Student: The target is magnesium-dependent phosphatase-1 from Thermofilum. Its sequence is: MPLKLIILDLDGTLWSHKDISSTRPPFIRIDDETLVDSANNFVRLDPCARRLLESAKKKGVLLAIASWNNPDIALQALRVLGLDGFFDFPVVEPHPGKDRMVEKILARLGVAEEDAVFVDDTEYMVDLVRARFPRMSVYRVGGDIRDLCELIDRLGLSDA
The starting binder is: MSREEVYSFMDEEWDLGLEELRDKREFVRYKRFVMRYMEKSPRGEFDKEEFEERFREFLRELKR

Here is the predicted structure of the unmutated complex.
């Protein structure tokens, strides 16, 4: 079955920072992949983050976020990086219930779990989503894949 | 109380005036509190009154 949806975590997945909600906006974009906050904390995108999002859009694959974060901070970071427009349904909520977030995403976008991929760096979150959605393809960053560059290869998105 | 109900409770408490949680330093403490509690109840069965009381107590500690 063809891939229809990629659901991405933010911290430790889209960007290397492990807790963007602990930073101190406003953010300044100092290059295409890097933000700095008002307290000299750096937030750096995965080297293949932009390529993943661009390749997904080119192939008509939907993009969503499932993130446990302060939505004001995380969404600002996406906007300053110029990435907010890639996402068909970003879910950023201040609770750990990624299973609820994924359920909302699948329902909203009309995608069956076997046609979606979930990507997160946290073992607890990967286990939570695997238990709720046993037919979903789930990748742990730092376990199943090293980074989003490897994800692009695994999903067959390399041909552009 | 199911996990879904716990998430909804947290979401509502976040909206009602958790300015301390919206303070950047306190969000890390909030995440730690939540994960300790969730890990103690991995099968998703929660005593509603106990959870709500523990959560409100945590919020009061943040305001100090």
């Amino acid at each position: 079955m063809p891939l229809k949806l990629i659901i991405l975590d933010l911290d430790g997945t889209l960007w290397s920072h492990k807790d963007i909600s602990s930073t101190r906006p406003p953010f300044i974009r100092i290059d295409d992949e890097t933000l700095v906050d008002s307290a000299n904390n750096f937030v750096r995108l995965d080297p293949c983050a932009r390529r993943l999002l661009e390749s997904a859009k080119k192939k008509g694959v939907l993009l969503a976020i499932a993130s446990w974060n302060n939505p004001d901070i995380a969404l600002q970071a996406l906007r300053v990086l110029g990435l907010d427009g890639f996402f068909d349904f970003p879910v950023v909520e201040p609770h750990p219930g990624k299973d609820r977030m994924v359920e909302k995403i699948l329902a909203r976008l009309g995608v069956a779990e076997e046609d979606a991929v979930f990507v997160d760096d946290t073992e607890y979150m990967v286990d939570l989503v695997r238990a709720r959605f046993p037919r979903m393809s789930v990748y742990r960053v730092g376990g199943d894949i090293r980074d989003l560059c490897e994800l692009i290869d695994r999903l067959g998105l390399s041909d552009a | 109380m199911s996990r879904e109900e716990v998430y909804s409770f947290m979401d509502e408490e976040w909206d009602l005036g958790l300015e301390e949680l919206r303070d950047k330093r306190e969000f890390v403490r909030y995440k730690r509190f939540v994960m300790r509690y969730m890990e103690k109840s991995p099968r998703g069965e929660f005593d509603k009154e106990e959870f709500e009381e523990r959560f409100r107590e945590f919020l009061r500690e943040l305001k100090r």
Everything said here about structure and binding is probably a sensible estimate from a structure prediction model, and none of it has been measured.

Student: The first round makes three substitutions near the start of the binder's helix 1: R3K, E4I and D11I. How does that compare with the starting design?

Tutor: It is a better predicted binder, so it becomes the baseline. Before, binder Glu4 and Asp11 both formed salt bridges with target Arg100, though each also sat near a target acid, Glu103 or Glu93. Now Ile4 rests against target Asp127 and Ala131, while Ile11 lies against Pro96, Gly97 and Leu128. Lys3 gains a salt bridge with Asp127. The whole pose shifts, and binder Tyr7 moves from His95, Pro96 and Gly97 to Tyr124 and Asp127. A plausible reason is that nonpolar side chains suit the nonpolar parts of this surface, but the three changes came together and can't be credited separately.

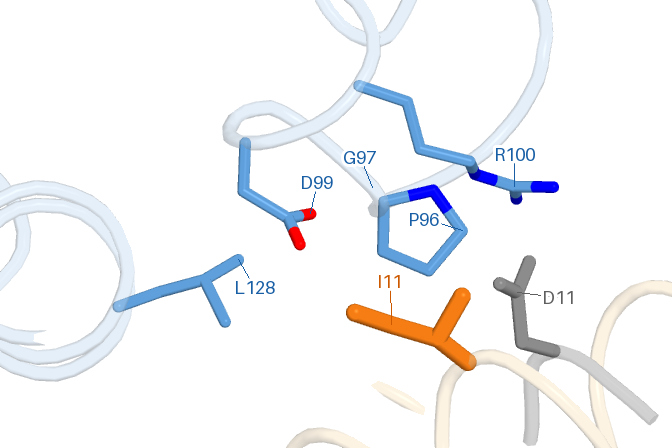
Close-up of D11I, with the old binder laid onto the new pose: old side chain gray, new one orange, and target residues Pro96, Gly97, Asp99, Arg100 and Leu128 blue. The close-ups each come from a single predicted structure, whose polar contacts are dashed; the text follows the consensus of the predictions, so the two can differ.

Student: Next is K24N alone, at the start of helix 2. What does the shorter, uncharged side chain do?

Tutor: On its own, this is a poorer predicted binder, and the baseline stays. Lys24 had reached the backbone of target Thr23 with a hydrogen bond and lain along Ile73. Asn24 instead hydrogen-bonds to the backbone of Ser21 and to Asn70, which looks like a fair exchange. Elsewhere, though, binder Ile4 and Tyr7 lose their contacts with target Asp127. That loss may contribute, but the contacts don't settle the matter.

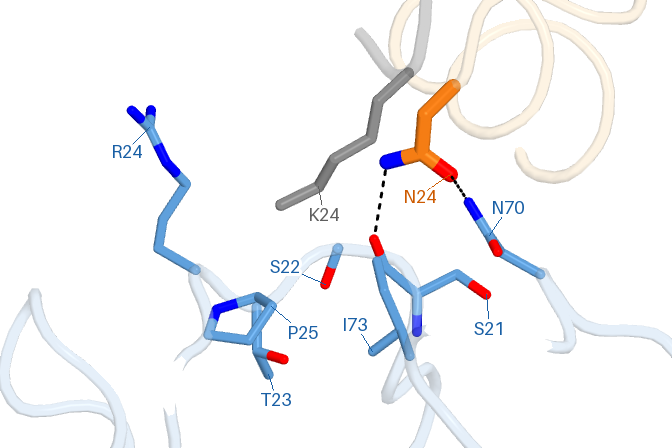
Close-up of K24N with target residues Ser21, Ser22, Thr23, Arg24, Pro25, Asn70 and Ile73.

Student: The following round changes three helix 2 positions at once: K24V, F27Y and V28L. Where does that land?

Tutor: It is a far poorer predicted binder, so nothing is carried forward. In the baseline, Phe27 sits against target Ser21, Asn69 and Pro94, Val28 against Ser21 and Ser22, and Lys24 makes the contacts just described. With all three replaced, the model no longer settles on a placement, so there are no new contacts to trust. One possibility is that the added hydroxyl of Tyr27 or the larger Leu28 fits badly, but nothing here separates the three.

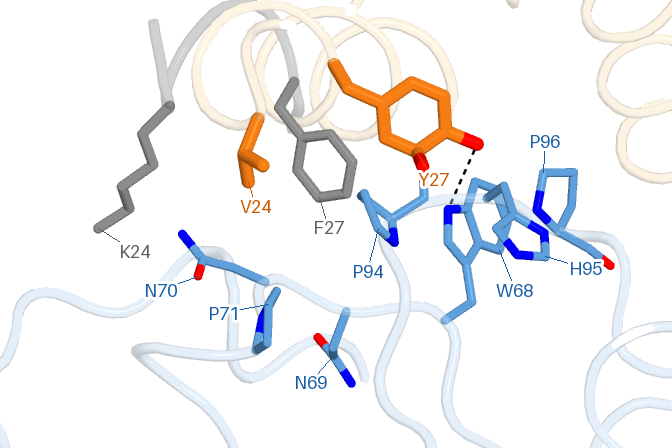
Close-up of F27Y and K24V with target residues Trp68, Asn69, Asn70, Pro71, Pro94, His95 and Pro96.

Student: Now a single substitution in helix 3, K48L. Does it matter?

Tutor: Yes: it is a far poorer predicted binder, and the baseline is unchanged. Lys48 had no lasting contact with the target, and the variant has no reliable placement to inspect. The contacts therefore don't explain the drop. Exchanging a charged side chain for a greasy one could disturb the binder itself, but that is only a guess.

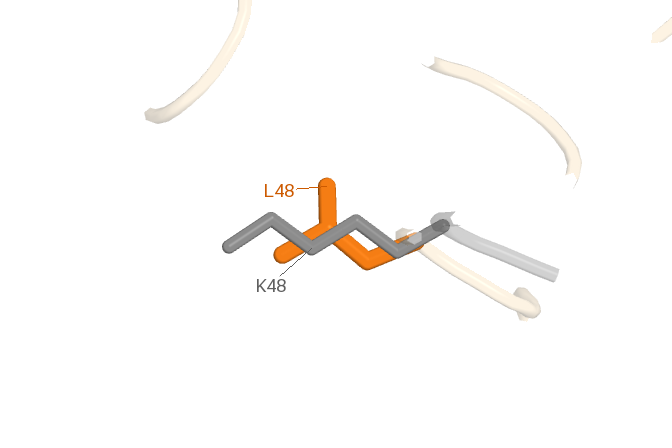
Close-up of K48L, with the variant laid onto the earlier design's pose and no target residue close enough to be drawn.

Student: What about P42A, toward the end of helix 2?

Tutor: This one is a better predicted binder and becomes the baseline. Pro42 touched target Glu123, and Ala42 still does. The only other listed change is a loss, the salt bridge between binder Lys31 and target Asp11, so the contacts don't account for the gain. Alanine is more at home in a helix than proline, and a steadier helix 2 is a reasonable inference.

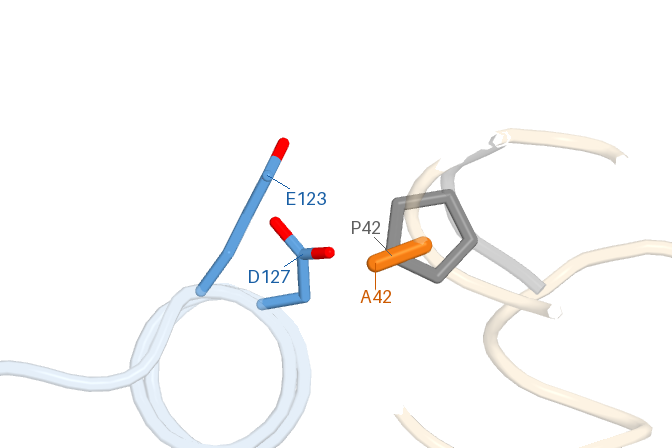
Close-up of P42A with target residues Glu123 and Asp127.

Student: Y7N then replaces an aromatic residue in helix 1 with a small polar one. How does it fare?

Tutor: It is a poorer predicted binder, and Tyr7 stays. Tyr7 lies against target Tyr124, Asp127 and Leu128 and hydrogen-bonds to Asp127. Asn7 keeps some contact with Tyr124 and Leu128, and hydrogen-bonds to Tyr124, but loses Asp127 altogether. Ile4 also leaves Asp127, and Ile11 leaves Leu128. The likely reason is that asparagine is too small and polar to replace both the ring's contacts and the bond to Asp127.

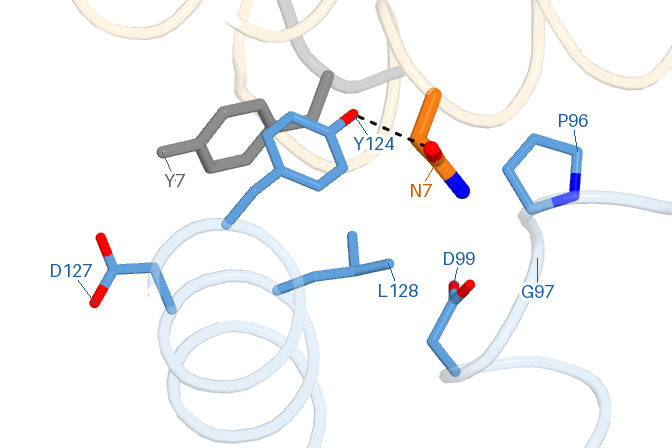
Close-up of Y7N with target residues Pro96, Gly97, Asp99, Tyr124, Asp127 and Leu128.

Student: R32K, in helix 2, keeps the positive charge. Is there any difference?

Tutor: Hardly any: it is about as good a predicted binder as the baseline, which stays as it was. Arg32 only grazed target Ser22, and Lys32 makes no lasting contact. With the charge kept and so little contact to lose, a flat result is unsurprising.

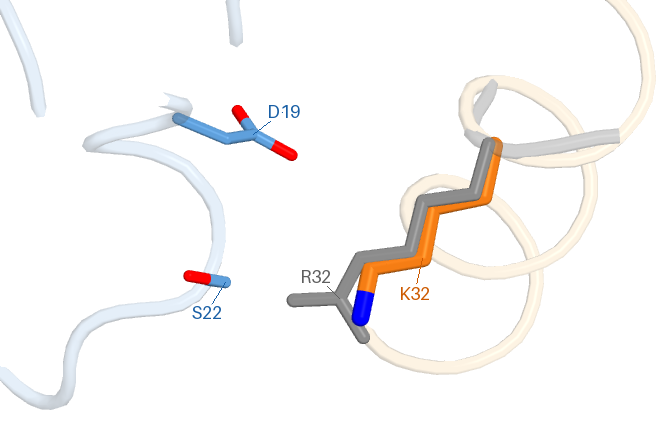
Close-up of R32K with target residues Asp19 and Ser22.

Student: D15L puts a nonpolar side chain in helix 1 where there was an acid. What happens?

Tutor: The variant is a better predicted binder and is the new baseline. Asp15 had no steady contact with the target, whereas Leu15 lies against target His95. Nearby, binder Glu12 picks up a salt bridge with target Arg100. The gain plausibly comes from leucine offering nonpolar surface where aspartate offered none.

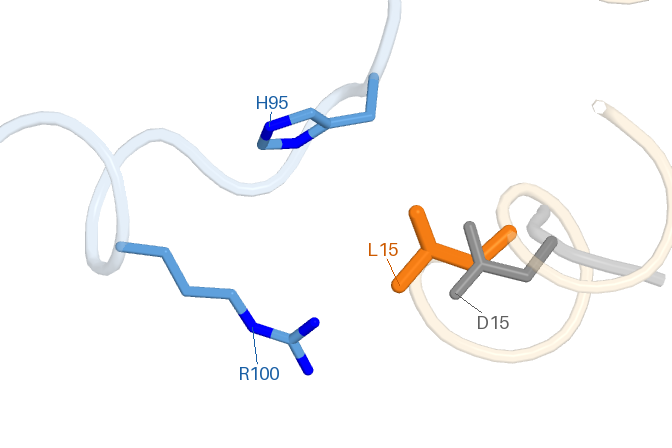
Close-up of D15L with target residues His95 and Arg100.

Student: The next round combines W14Q in helix 1 with F27M and V34E in helix 2. What is the verdict?

Tutor: A far poorer predicted binder; the baseline holds. Trp14 had touched target Trp68, Pro94, His95 and Pro96 and hydrogen-bonded to the backbone of Pro94. Phe27 lay against Ser21 and Pro94, and Val34 against Trp68. The model finds no dependable placement for the triple variant. Putting charged Glu34 where valine met Trp68 could well hurt, but the round can't say which change did the damage.

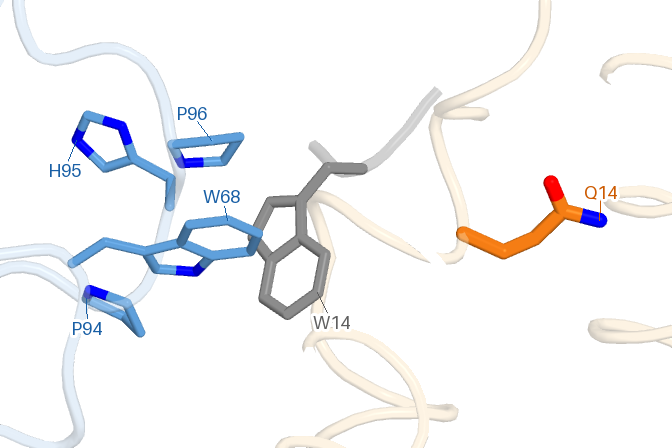
Close-up of W14Q, with the variant laid onto the earlier design's pose and target residues Trp68, Pro94, His95 and Pro96.

Student: Position 14 is then tested by itself, with W14E. Does that clarify things?

Tutor: Somewhat. This single substitution is a far poorer predicted binder, and Trp14 stays. Its contacts with Trp68, Pro94, His95 and Pro96 can't be compared with new ones, because the placement is again unreliable. A fair inference is that an acidic side chain is badly suited to a spot lined by a tryptophan and two prolines.

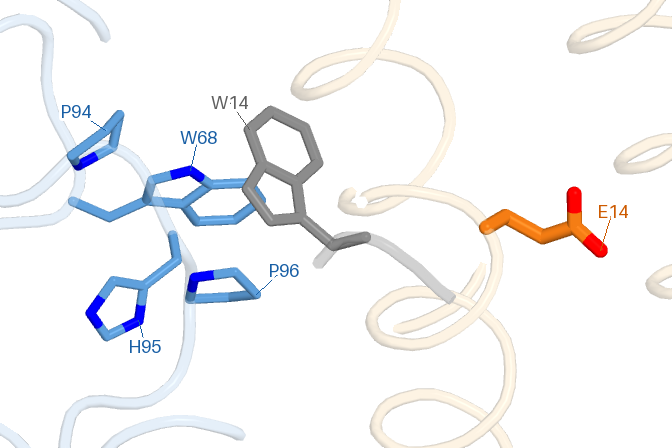
Close-up of W14E, with the variant laid onto the earlier design's pose and target residues Trp68, Pro94, His95 and Pro96.

Student: Another helix 2 trio follows: K24R, F27P and E39K. How does it do?

Tutor: It is a far poorer predicted binder, and the baseline is kept. Lys24's hydrogen bond to the backbone of target Thr23 goes, and Arg24 finds no steady partner. Pro27 loses Phe27's contacts with Ser21 and Pro94. Lys39 only grazes Tyr124, where Glu39 lay against it. Binder Lys3 also trades target Asp127 for Glu123. Proline tends to disrupt a helix, so F27P is a natural suspect, though the blame can't be assigned.

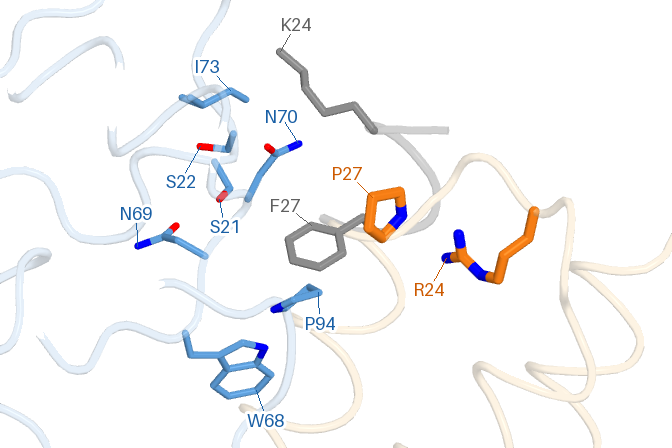
Close-up of F27P and K24R with target residues Ser21, Ser22, Trp68, Asn69, Asn70, Ile73 and Pro94.

Student: Position 14 returns with W14A, which removes nearly all of the side chain. Which way does it go?

Tutor: It is a better predicted binder, and Ala14 joins the baseline. Locally it gives up a lot: the contacts with Trp68, Pro94 and His95, and the hydrogen bond to the backbone of Pro94. Only Pro96 is still touched. In helix 2, however, Phe27 now reaches target Asn70, and Lys31 gains a salt bridge with Asp11 and a hydrogen bond to Asn69. Perhaps the bulky tryptophan was holding better contacts back. Set beside W14E, this suggests that the spot tolerates a small nonpolar residue but not an acid.

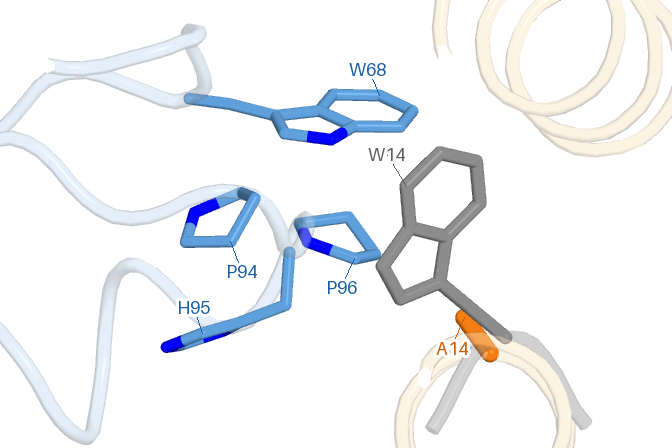
Close-up of W14A with target residues Trp68, Pro94, His95 and Pro96.

Student: Three helix 1 substitutions come next: Y7F, E12S and A14S. What do they do together?

Tutor: Together they make a far poorer predicted binder, so none is kept. Phe7 still lies against Tyr124 but loses Asp127, including the hydrogen bond. Ser12 touches Arg100 without the salt bridge Glu12 made, and Ser14 loses Pro96. Small gains, such as Ile4 meeting Leu128, don't make up for this. Losing polar and charged partners is a likely cause, with the shares unknown.

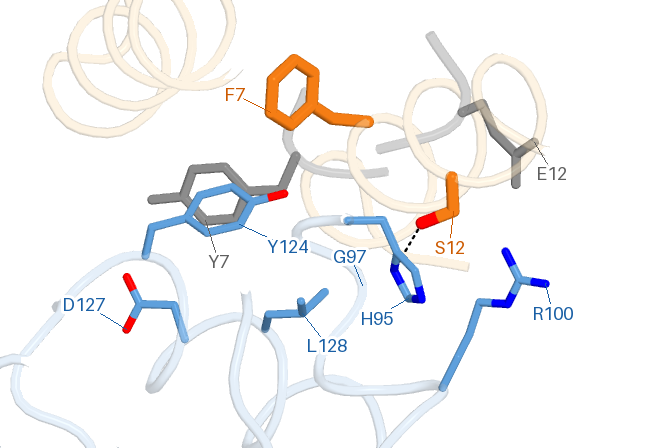
Close-up of Y7F and E12S with target residues His95, Gly97, Arg100, Tyr124, Asp127 and Leu128.

Student: K24N is tried again, this time with V34I and M35R, all in helix 2. Does the company change the result?

Tutor: This combination is a better predicted binder and becomes the baseline. Asn24 again hydrogen-bonds to the backbone of target Ser21 and to Asn70, where Lys24 now had only slight contact. Ile34 keeps valine's place against Trp68. Arg35 also stays on Trp68, as Met35 did, and adds a salt bridge with Asp19 and a hydrogen bond to the backbone of Lys18. Opposite charges meeting at Asp19 offer a sensible reason, but the three changes aren't separated.

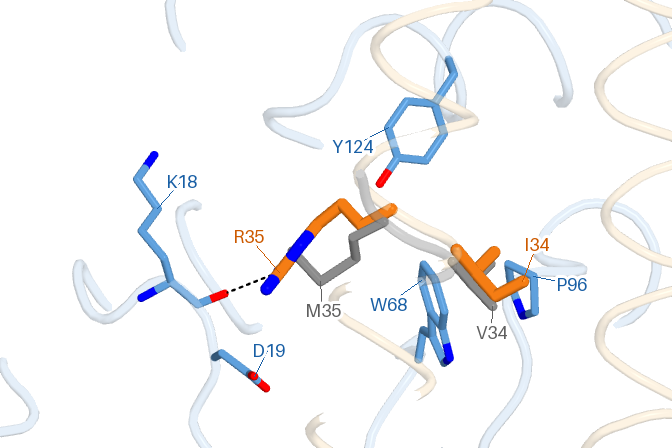
Close-up of M35R and V34I with target residues Lys18, Asp19, Trp68, Pro96 and Tyr124.

Student: Then R29K and R36K in helix 2 are combined with R60E in helix 3. Any effect?

Tutor: None to speak of: it is an equally good predicted binder, and the baseline stays. None of the three positions has a steady target contact before or after, which fits the flat result, even with the charge reversed at position 60.

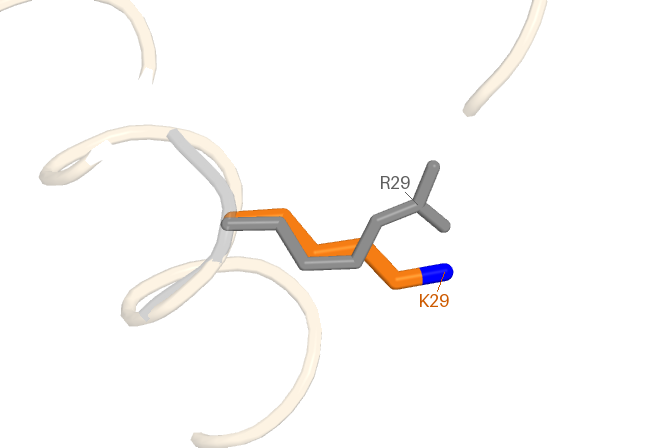
Close-up of R29K, with no target residue close enough to be drawn.

Student: And R43K, near the end of helix 2?

Tutor: Again it is much the same as a predicted binder, and Arg43 remains. Neither side chain steadily meets the target, and the positive charge is kept.

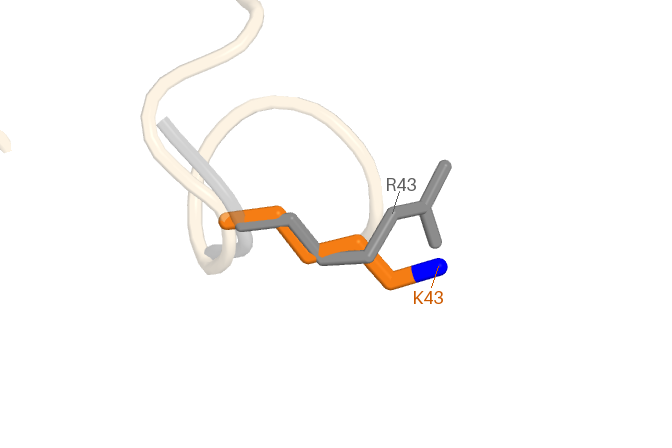
Close-up of R43K, with no target residue close enough to be drawn.

Student: R25E reverses a charge early in helix 2. Is that felt?

Tutor: Not noticeably. The variant is on a par with the baseline as a predicted binder, and the baseline is retained. Neither Arg25 nor Glu25 holds a target contact here, so the reversal probably has little to act on.

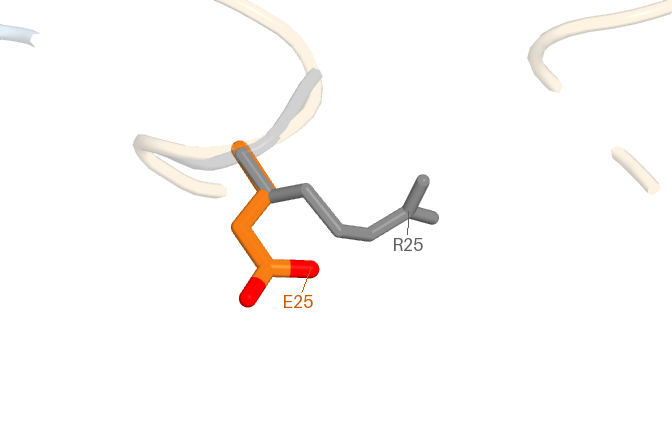
Close-up of R25E, with no target residue close enough to be drawn.

Student: What of S2T, in the loop before helix 1?

Tutor: It too is neither a better nor a poorer predicted binder, and Ser2 stays. Both residues are small and polar, and neither has a steady contact with the target.

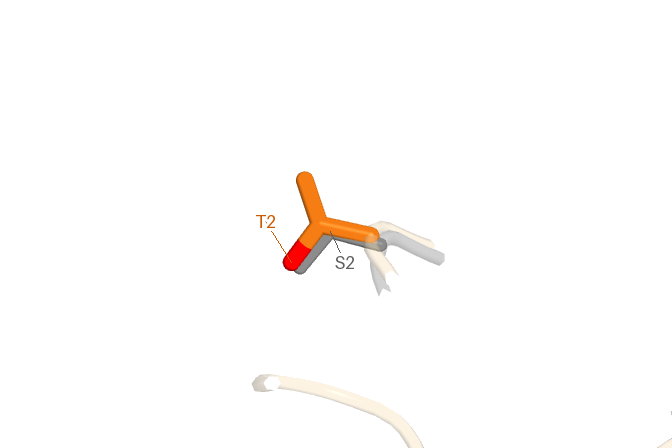
Close-up of S2T, with no target residue close enough to be drawn.

Student: Which design finishes as the best?

Tutor: The one carrying K24N, V34I and M35R on top of the earlier kept changes. It is a far better predicted binder than the starting design. Its sequence is: MSKIEVYSFMIEEALLGLEELRDNREFVRYKRFIRRYMEKSARGEFDKEEFEERFREFLRELKR

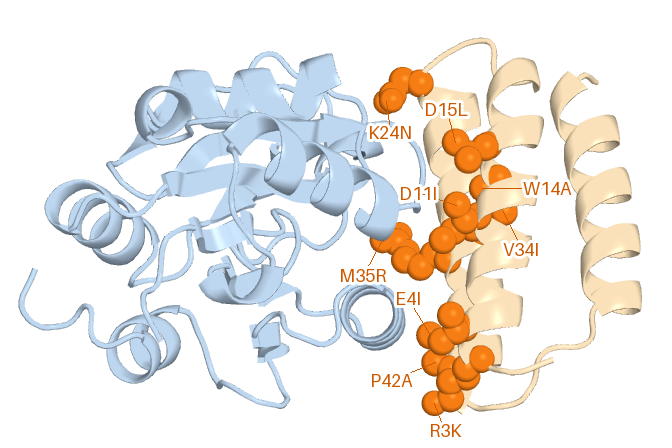
The whole final complex, with the target pale blue, the binder pale orange, and the side chains that differ from the start shown as orange spheres.

Student: So what does this target want from a binder?

Tutor: The predictions favor two helices doing different jobs. On helix 1, positions 4, 11 and 15 favor nonpolar side chains, which meet Asp127 and Ala131, then Pro96, Gly97 and Leu128, then His95 and Arg100. The evidence is cleanest at 15, since 4 and 11 changed together. Position 7 favors tyrosine, whose ring meets Tyr124 and whose hydrogen bond reaches Asp127. Position 14 favors a small nonpolar residue beside Pro96, and glutamate is the thing to avoid there. Glu12 looks useful for its salt bridge with Arg100, though it was only replaced in company.

On helix 2, Phe27 sits among Ser21, Trp68, Asn69, Asn70 and Pro94. Every round that replaced it did far worse, but always with other changes. Lys31, never varied, pairs with target Asp11 and Asp19. Position 34 holds a nonpolar residue against Trp68, and Arg35 adds a partner for Asp19. Asn24 is conditional: poorer alone, yet part of a better combination later.

Away from the interface, the tested swaps at 2, 25 and 43 change little. K48L is the warning: a position without target contacts can still matter.